User: A methionine at the start of a helix sits in the middle of this site on a phage XkdN-like protein from Clostridium. The binder is a nanobody, numbered sequentially along its chain.

The target sequence, possibly just one domain, is: MAIKIEDLLKNKGILDEKISEKTKELTIKSLKENGIGDGKIIIKSLDMDTIQSAIREAKGDMYKSSIIACYKGIIEPNLKDKKLHEGYGCKTNPHGIVNHFLDPSEVKAVSDEISALSGVGRDASEVIEEIKK

The starting nanobody is: QVQLQESGGGLVQAGGSLRLSCAASGSISSNNVVGWYRQAPGKQREFVAISYSKGTYYAGSVKGRFTISRDNAKNTVYLQMNSLEPEDTAVYYCNVARGLIGYWGQGTQVTVSA

Folding the sequences together gives this model.
Amino acid sequence: MAIKIEDLLKNKGILDEKISEKTKELTIKSLKENGIGDGKIIIKSLDMDTIQSAIREAKGDMYKSSIIACYKGIIEPNLKDKKLHEGYGCKTNPHGIVNHFLDPSEVKAVSDEISALSGVGRDASEVIEEIKK
Amino acid sequence: QVQLQESGGGLVQAGGSLRLSCAASGSISSNNVVGWYRQAPGKQREFVAISYSKGTYYAGSVKGRFTISRDNAKNTVYLQMNSLEPEDTAVYYCNVARGLIGYWGQGTQVTVSA
Repeated sequence: MAIKIEDLLKNKGILDEKISEKTKELTIKSLKENGIGDGKIIIKSLDMDTIQSAIREAKGDMYKSSIIACYKGIIEPNLKDKKLHEGYGCKTNPHGIVNHFLDPSEVKAVSDEISALSGVGRDASEVIEEIKK
Repeated sequence: QVQLQESGGGLVQAGGSLRLSCAASGSISSNNVVGWYRQAPGKQREFVAISYSKGTYYAGSVKGRFTISRDNAKNTVYLQMNSLEPEDTAVYYCNVARGLIGYWGQGTQVTVSA
């Protein structure tokens, strides 16, 4: 039987939690090997408006899209800290902080994790049980 | 909506060369991030090479031996592998990113014998 309006209304608490922001811890091997903390960062999911804004800001450069996604999606360490931007000389380009501690392969990997956490690029079969035709 | 198919794998003796190809069903441009990854039995998939807007980047273990390239007119990504070592034995996967969506191929086996 199809979902009814009553099902949505009585399950609001569960549904609100289902669509809430998600976080995940990642270990960056190179940072761990170099003794920079324990190599761990915390990422969060991004809503679609934020993702679309990052893509537009990157003007079709998909590596730059990944940089912006990392900047907005990494919550620990706090990449928005102005002392950090001053220390790395990127006050006029805050997104540039990402390139100072992640190499291109790591930027790609972390961006992919942020995208996955955000539900981007999931195949229909991952979210929809068999479609009969 | 991009399907990727790798080819060119096989068995080769140490010191030999192989060229892998990855055909994409949709167009790719210089703005796309394309890459090669590999997974050996019992290990996690590891980065090999990427090509992006500012150039190429390689894993340290393959730098100088492997070259990523692409022919955007043919929607194809290549990996030239020279001076192969037994440690290069793995299933090799290509990846194409469009926006923040990454697409993967099915993989092609490369086996390097001593």

How does it sit?

Advisor: Its CDR1 lies against that methionine, target M62, and CDR2 covers Y63 and P104. CDR3 reaches toward I51, A69 and V120, as well as K108. All structures here are models, and every binding outcome is a prediction drawn from them. Each trial is compared with the reference, the leading design at that point.

User: The first trial is V33→I, in the binder's CDR1. What happens?

Advisor: V33 rests against target M62, Y63 and K108. The edit is expected to enhance affinity and enters the reference. Isoleucine keeps the same partners, so its extra carbon probably fills the space between them more snugly.

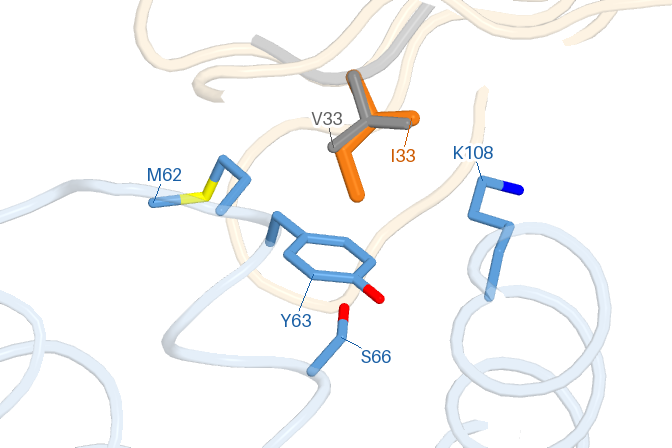
Binder V33→I beside target M62, Y63 and K108, with the old side chain gray, the new one orange and target residues blue. In every panel, a dashed line is a polar contact in that particular model; the discussion ignores those that don't recur across predictions.

User: What about I33→S + Y52→F + R98→V?

Advisor: I33 has those same neighbors, Y52 in CDR2 lies against target Y63 and P104, and R98 in CDR3 only grazes M62. The calculation strongly disfavors the combination. No reliable binding arrangement emerges, so the new contacts are unknown. Losing nonpolar bulk at 33 is a plausible cause, but this trial cannot separate the edits.

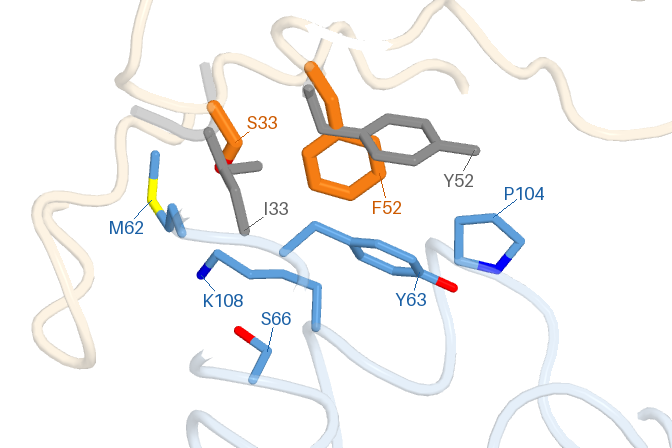
I33→S and Y52→F near target M62, Y63, P104 and K108.

User: And I50→Y + S53→T + N95→G?

Advisor: In CDR2, I50 touches target P104 and S53 hydrogen-bonds to D61. N95, at the base of CDR3, hydrogen-bonds to K108. The set is predicted to destabilize the complex greatly, and its placement is uncertain. Tyrosine might crowd P104, and glycine has no side chain to offer K108, but neither can be singled out.

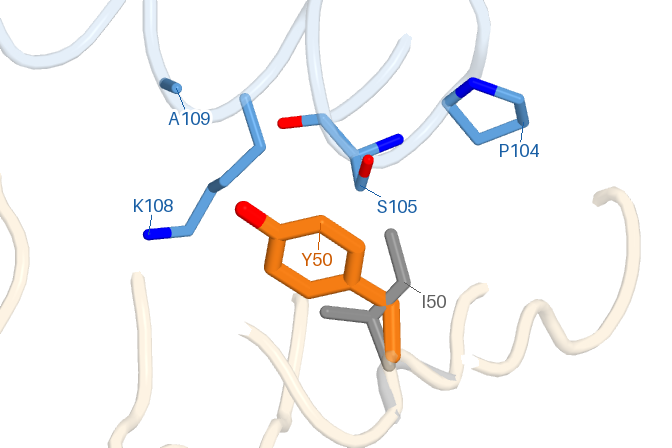
I50→Y near target P104, S105 and K108, with the variant laid onto the earlier design's pose.

User: How does A97→D fare?

Advisor: A97, in CDR3, makes only light contact with target M62 and K108. The modelled interface improves, and D97 is carried forward. The aspartate forms a salt bridge with K108, while binder L100 gains contact with target S66. The bridge apparently outweighs any repulsion from the target's nearby D112.

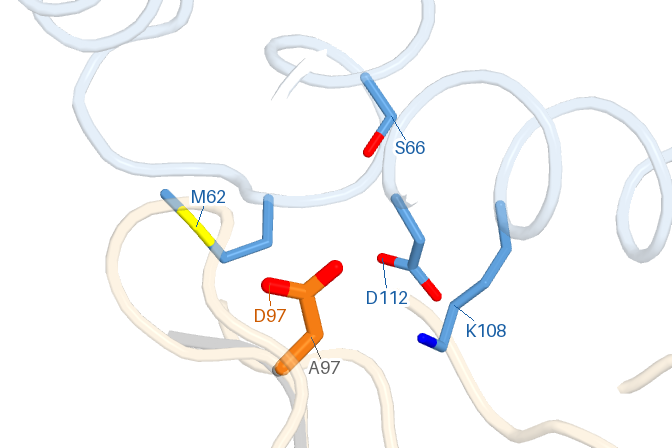
A97→D with target M62, K108 and D112.

User: What does Y52→F do alone?

Advisor: The tyrosine ring sits against target Y63 and P104. This edit is predicted to be harmless but brings no gain, so the reference keeps Y52. Phenylalanine makes the same contacts, suggesting that the hydroxyl contributes little. The earlier loss involving F52 therefore probably came from its companion edits.

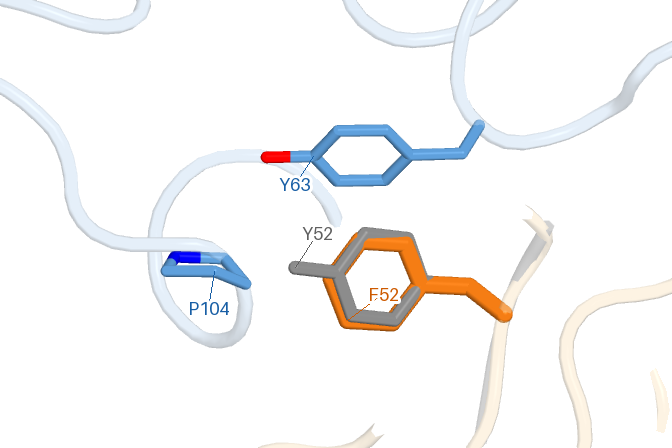
Y52→F beside target Y63 and P104.

User: Next is S53→K + D97→L + G99→A. What is predicted?

Advisor: S53 hydrogen-bonds to target D61, D97 pairs with K108, and G99 brushes I55, M62 and V120. Together the edits are expected to reduce affinity sharply. K53 forms a salt bridge with D61, L97 leans on M62, and A99 remains marginal. Binder Y37 picks up a hydrogen bond to K108, while L100 leaves S66. The new contacts may not repay the lost bridge to K108, though any of the edits could contribute.

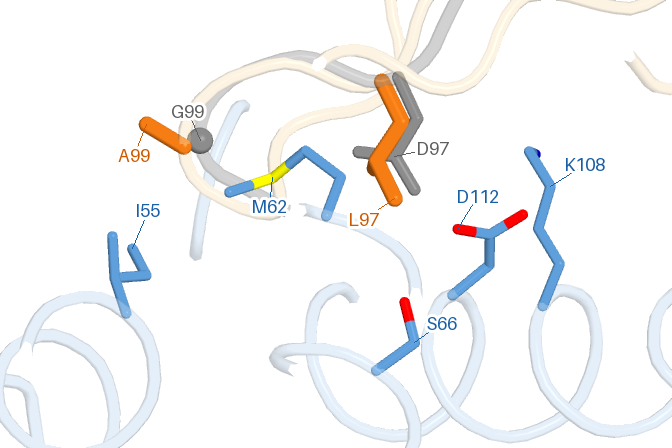
D97→L and G99→A among target I55, M62, K108 and D112.

User: And Y57→F?

Advisor: Y57, in CDR2, lies across target D103, P104 and S105 and hydrogen-bonds to D103. Predicted affinity is essentially unchanged, and Y57 stays. Phenylalanine loses the hydrogen bond but covers the same residues, so the ring seems to do most of the work.

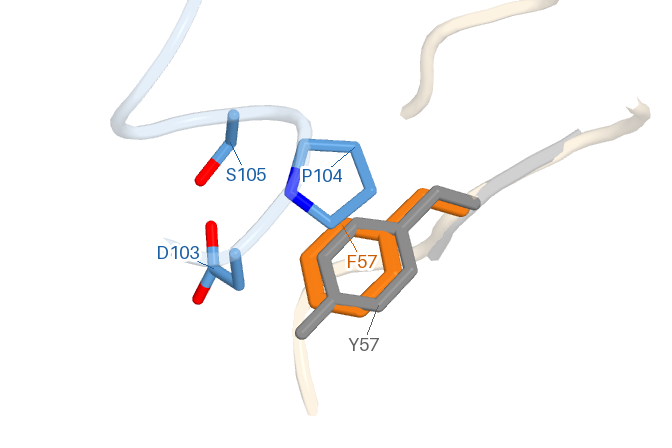
Y57→F over target D103, P104 and S105.

User: What comes of N31→D + Y52→N + S53→K?

Advisor: N31, in CDR1, touches target G60 and D61 and shares a backbone hydrogen bond with M62. Y52 covers Y63 and P104, and S53 bonds to D61. The combination is predicted to be very harmful, leaving no trustworthy model of the complex. It removes a ring and puts a negative charge near D61, either of which could be costly. K53 appears in both this loss and an earlier one, but never alone.

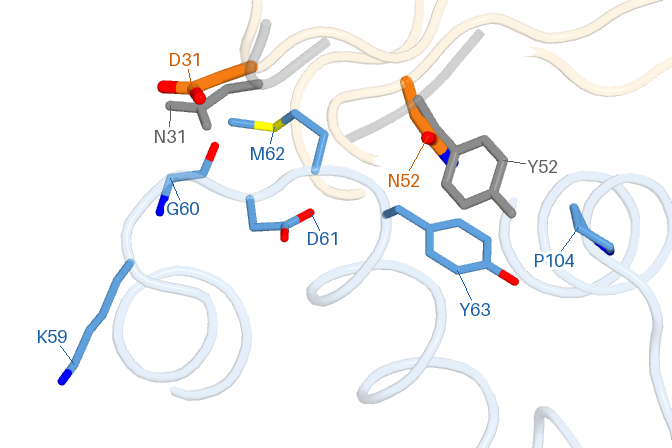
N31→D and Y52→N near target G60, D61, M62, Y63 and P104.

User: How about N32→S?

Advisor: N32, also in CDR1, only skims target M62. The calculation is indifferent, and the reference stands. Serine is just as peripheral, which suggests that this side chain adds little to the interface.

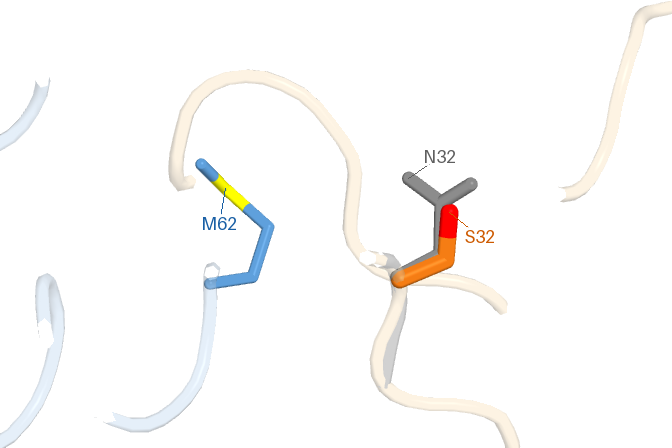
N32→S near target M62.

User: What is the result of I101→D?

Advisor: I101, in CDR3, rests on target V120 and G121. The modelled interface deteriorates. Aspartate finds no lasting partner, and neighboring L100 loses its contacts with S65 and S66 and its backbone hydrogen bond to S115. A charge probably suits this nonpolar spot poorly and unsettles the loop.

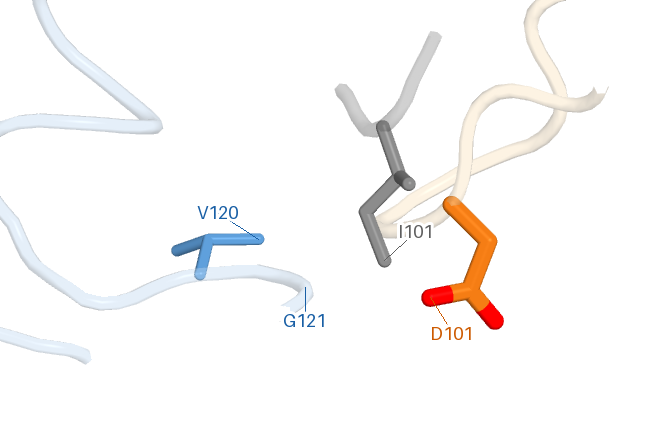
I101→D beside target V120 and G121.

User: And Y52→L?

Advisor: Y52 spans target Y63 and P104. The edit is predicted to destabilize the complex substantially. Leucine reaches Y63 but not P104, and binder Y57 loses its hold on D103 and S105, although L100 gains A69. Since phenylalanine is tolerated, a flat ring seems to matter more than hydrophobicity alone.

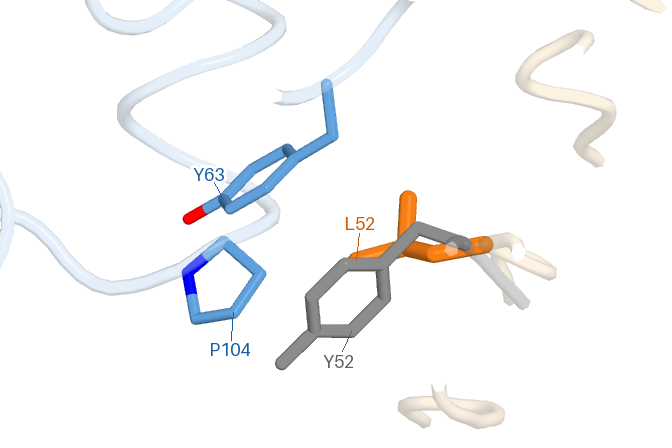
Y52→L next to target Y63 and P104.

User: What happens with N32→D + L100→F + G102→N?

Advisor: N32 grazes target M62. L100 contacts I55, S65 and S66, with a backbone hydrogen bond to S115, and G102 has no consistent partner. The calculation favors this set, which becomes the reference. F100 settles among I51, I55, M62, S65, S66 and A69, and N102 hydrogen-bonds to K108 and D112. D32 stays peripheral. The S115 bond goes, as do binder I101's contacts with V120 and G121. A better-filled pocket and new polar bonds could both explain the gain, but the credit belongs to the group.

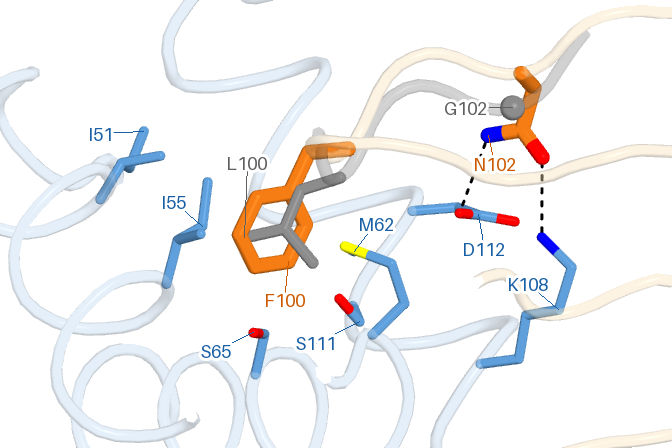
L100→F and G102→N with target I51, I55, M62, S65, K108 and D112.

User: What about N95→A?

Advisor: In the current reference, N95 is only just in contact with target K108. The edit is expected to reduce affinity greatly. Alanine makes no stable contact, and F100 slips away from M62 and S66, while D97 lies closer against K108. The direct contact hardly explains so large a loss, so N95 may help hold CDR3 in shape.

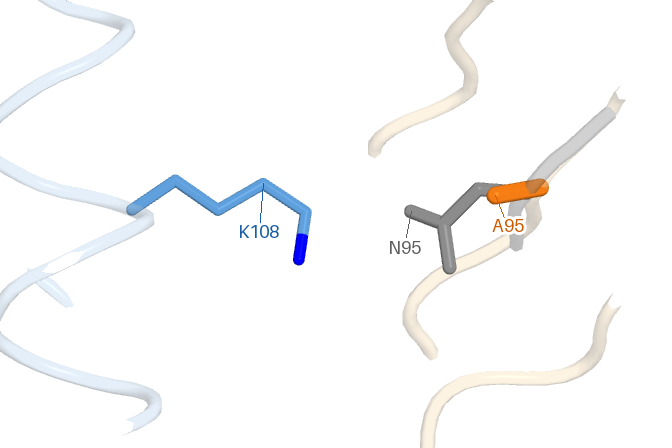
N95→A near target K108.

User: How does N31→T fare?

Advisor: N31 touches target G60 and D61, and its backbone bonds to that of M62. The predicted effect is neutral, so N31 remains. Threonine preserves all of these contacts, and the backbone bond needs no particular side-chain group.

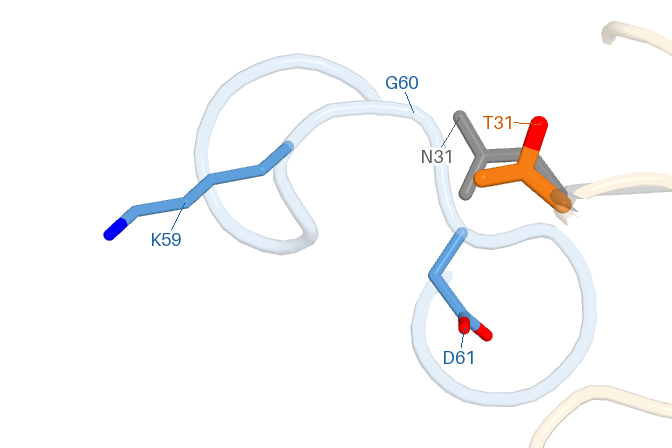
N31→T beside target G60 and D61.

User: And N31→S?

Advisor: This replaces the same asparagine, with its contacts to target G60, D61 and M62. The edit is predicted to be harmless, and the reference does not change. Serine gives up G60 and D61 but retains the backbone bond, which suggests that the main chain matters more here.

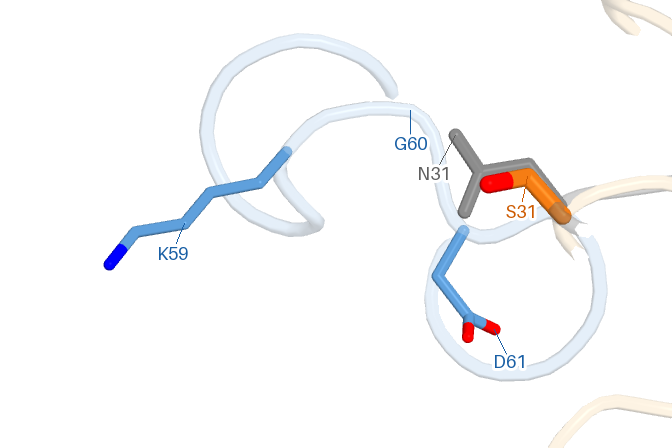
N31→S beside target G60 and D61.

User: What does I33→S do alone?

Advisor: I33 fits between target M62, Y63 and K108. The modelled interface deteriorates badly. Serine scarcely reaches M62 and Y63. Binder I50 loses P104 and F100 loses M62 and S66, although Y37 now meets K108. A small polar residue probably leaves a gap that loosens the surrounding contacts. This edit could be enough to account for the earlier loss that included it.

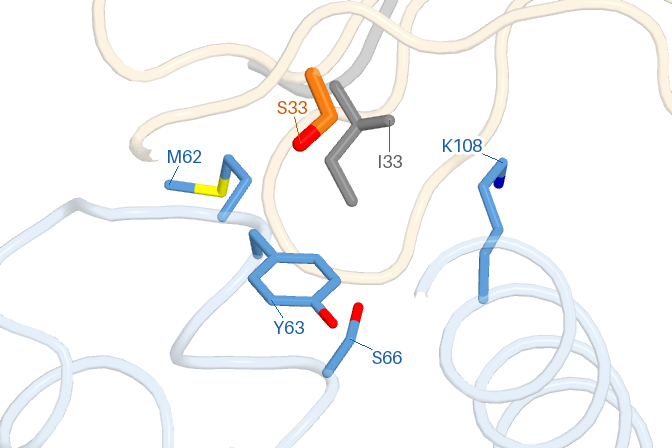
I33→S among target M62, Y63 and K108.

User: What about I33→V + D97→A + N102→G?

Advisor: These restore starting residues. I33 contacts target M62, Y63 and K108, D97 bridges to K108, and N102 bonds to K108 and D112. The reversal is disfavored by the calculation. Valine keeps the same neighbors, but A97 only brushes M62 and K108, and G102 loses its hold. That fits the earlier gains at 33 and 97, without revealing the separate worth of N102.

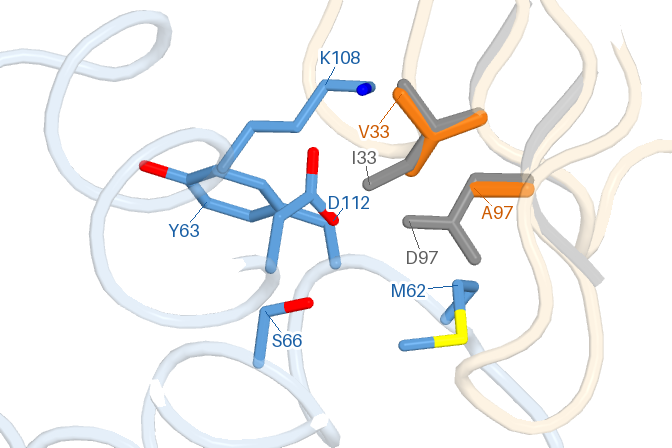
I33→V and D97→A near target M62, Y63, K108 and D112.

User: And Y52→A?

Advisor: Y52 still lies against target Y63 and P104. The edit is predicted to be harmful and is not kept. Alanine retains Y63, which binder K54 now also touches, but loses P104, as leucine does. The missing ring is again the likely reason. The penalty is milder than leucine's, perhaps because alanine leaves its neighbors more room, though the references differ.

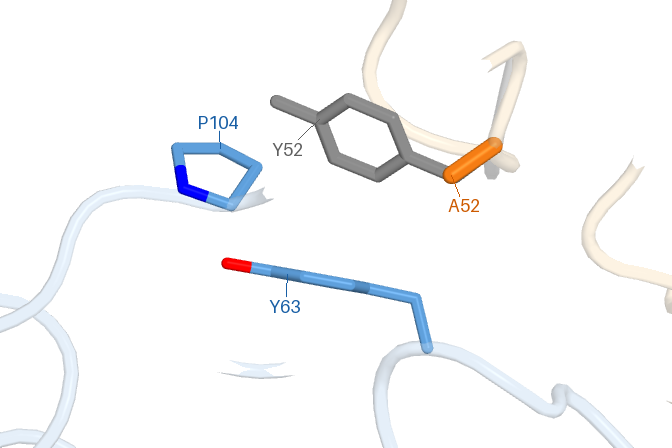
Y52→A beside target Y63 and P104.

User: Which design comes out best overall?

Advisor: The one carrying N32→D + V33→I + A97→D + L100→F + G102→N. It is expected to bind far more strongly than the starting nanobody, and its interface is modelled with confidence.

Its sequence is: QVQLQESGGGLVQAGGSLRLSCAASGSISSNDIVGWYRQAPGKQREFVAISYSKGTYYAGSVKGRFTISRDNAKNTVYLQMNSLEPEDTAVYYCNVDRGFINYWGQGTQVTVSA

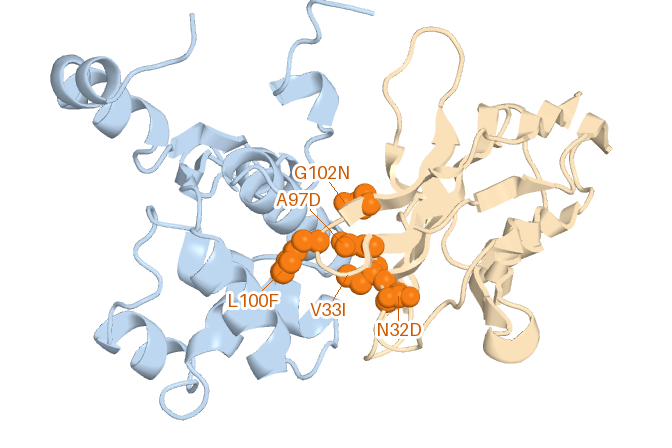
The whole final complex, with the target pale blue, the binder pale orange and side chains that differ from the start as orange spheres.

User: What does this target want from a binder?

Advisor: The predictions favor close nonpolar contact around target M62 and Y63, with polar partners for K108. At binder position 33, isoleucine does better than valine and much better than serine. Positions 52 and 57 work with either tyrosine or phenylalanine, lying over target Y63 and the D103 to S105 stretch. Binder F47, I50 and S53 also contribute contacts, though none is tested alone.

In CDR3, the predictions favor an aspartate at 97 to pair with target K108, and an asparagine at 95 despite its slight contact. F100 in the pocket lined by target I51, I55, M62 and A69, and N102 beside K108 and D112, are favored as part of a joint change. Binder positions 31 and 32 tolerate the small polar replacements tried singly, with 31 keeping its backbone bond to M62.

The changes to avoid, by these predictions, are a small polar residue at 33, loss of the ring at 52, alanine at 95, and aspartate at 101 where it faces target V120.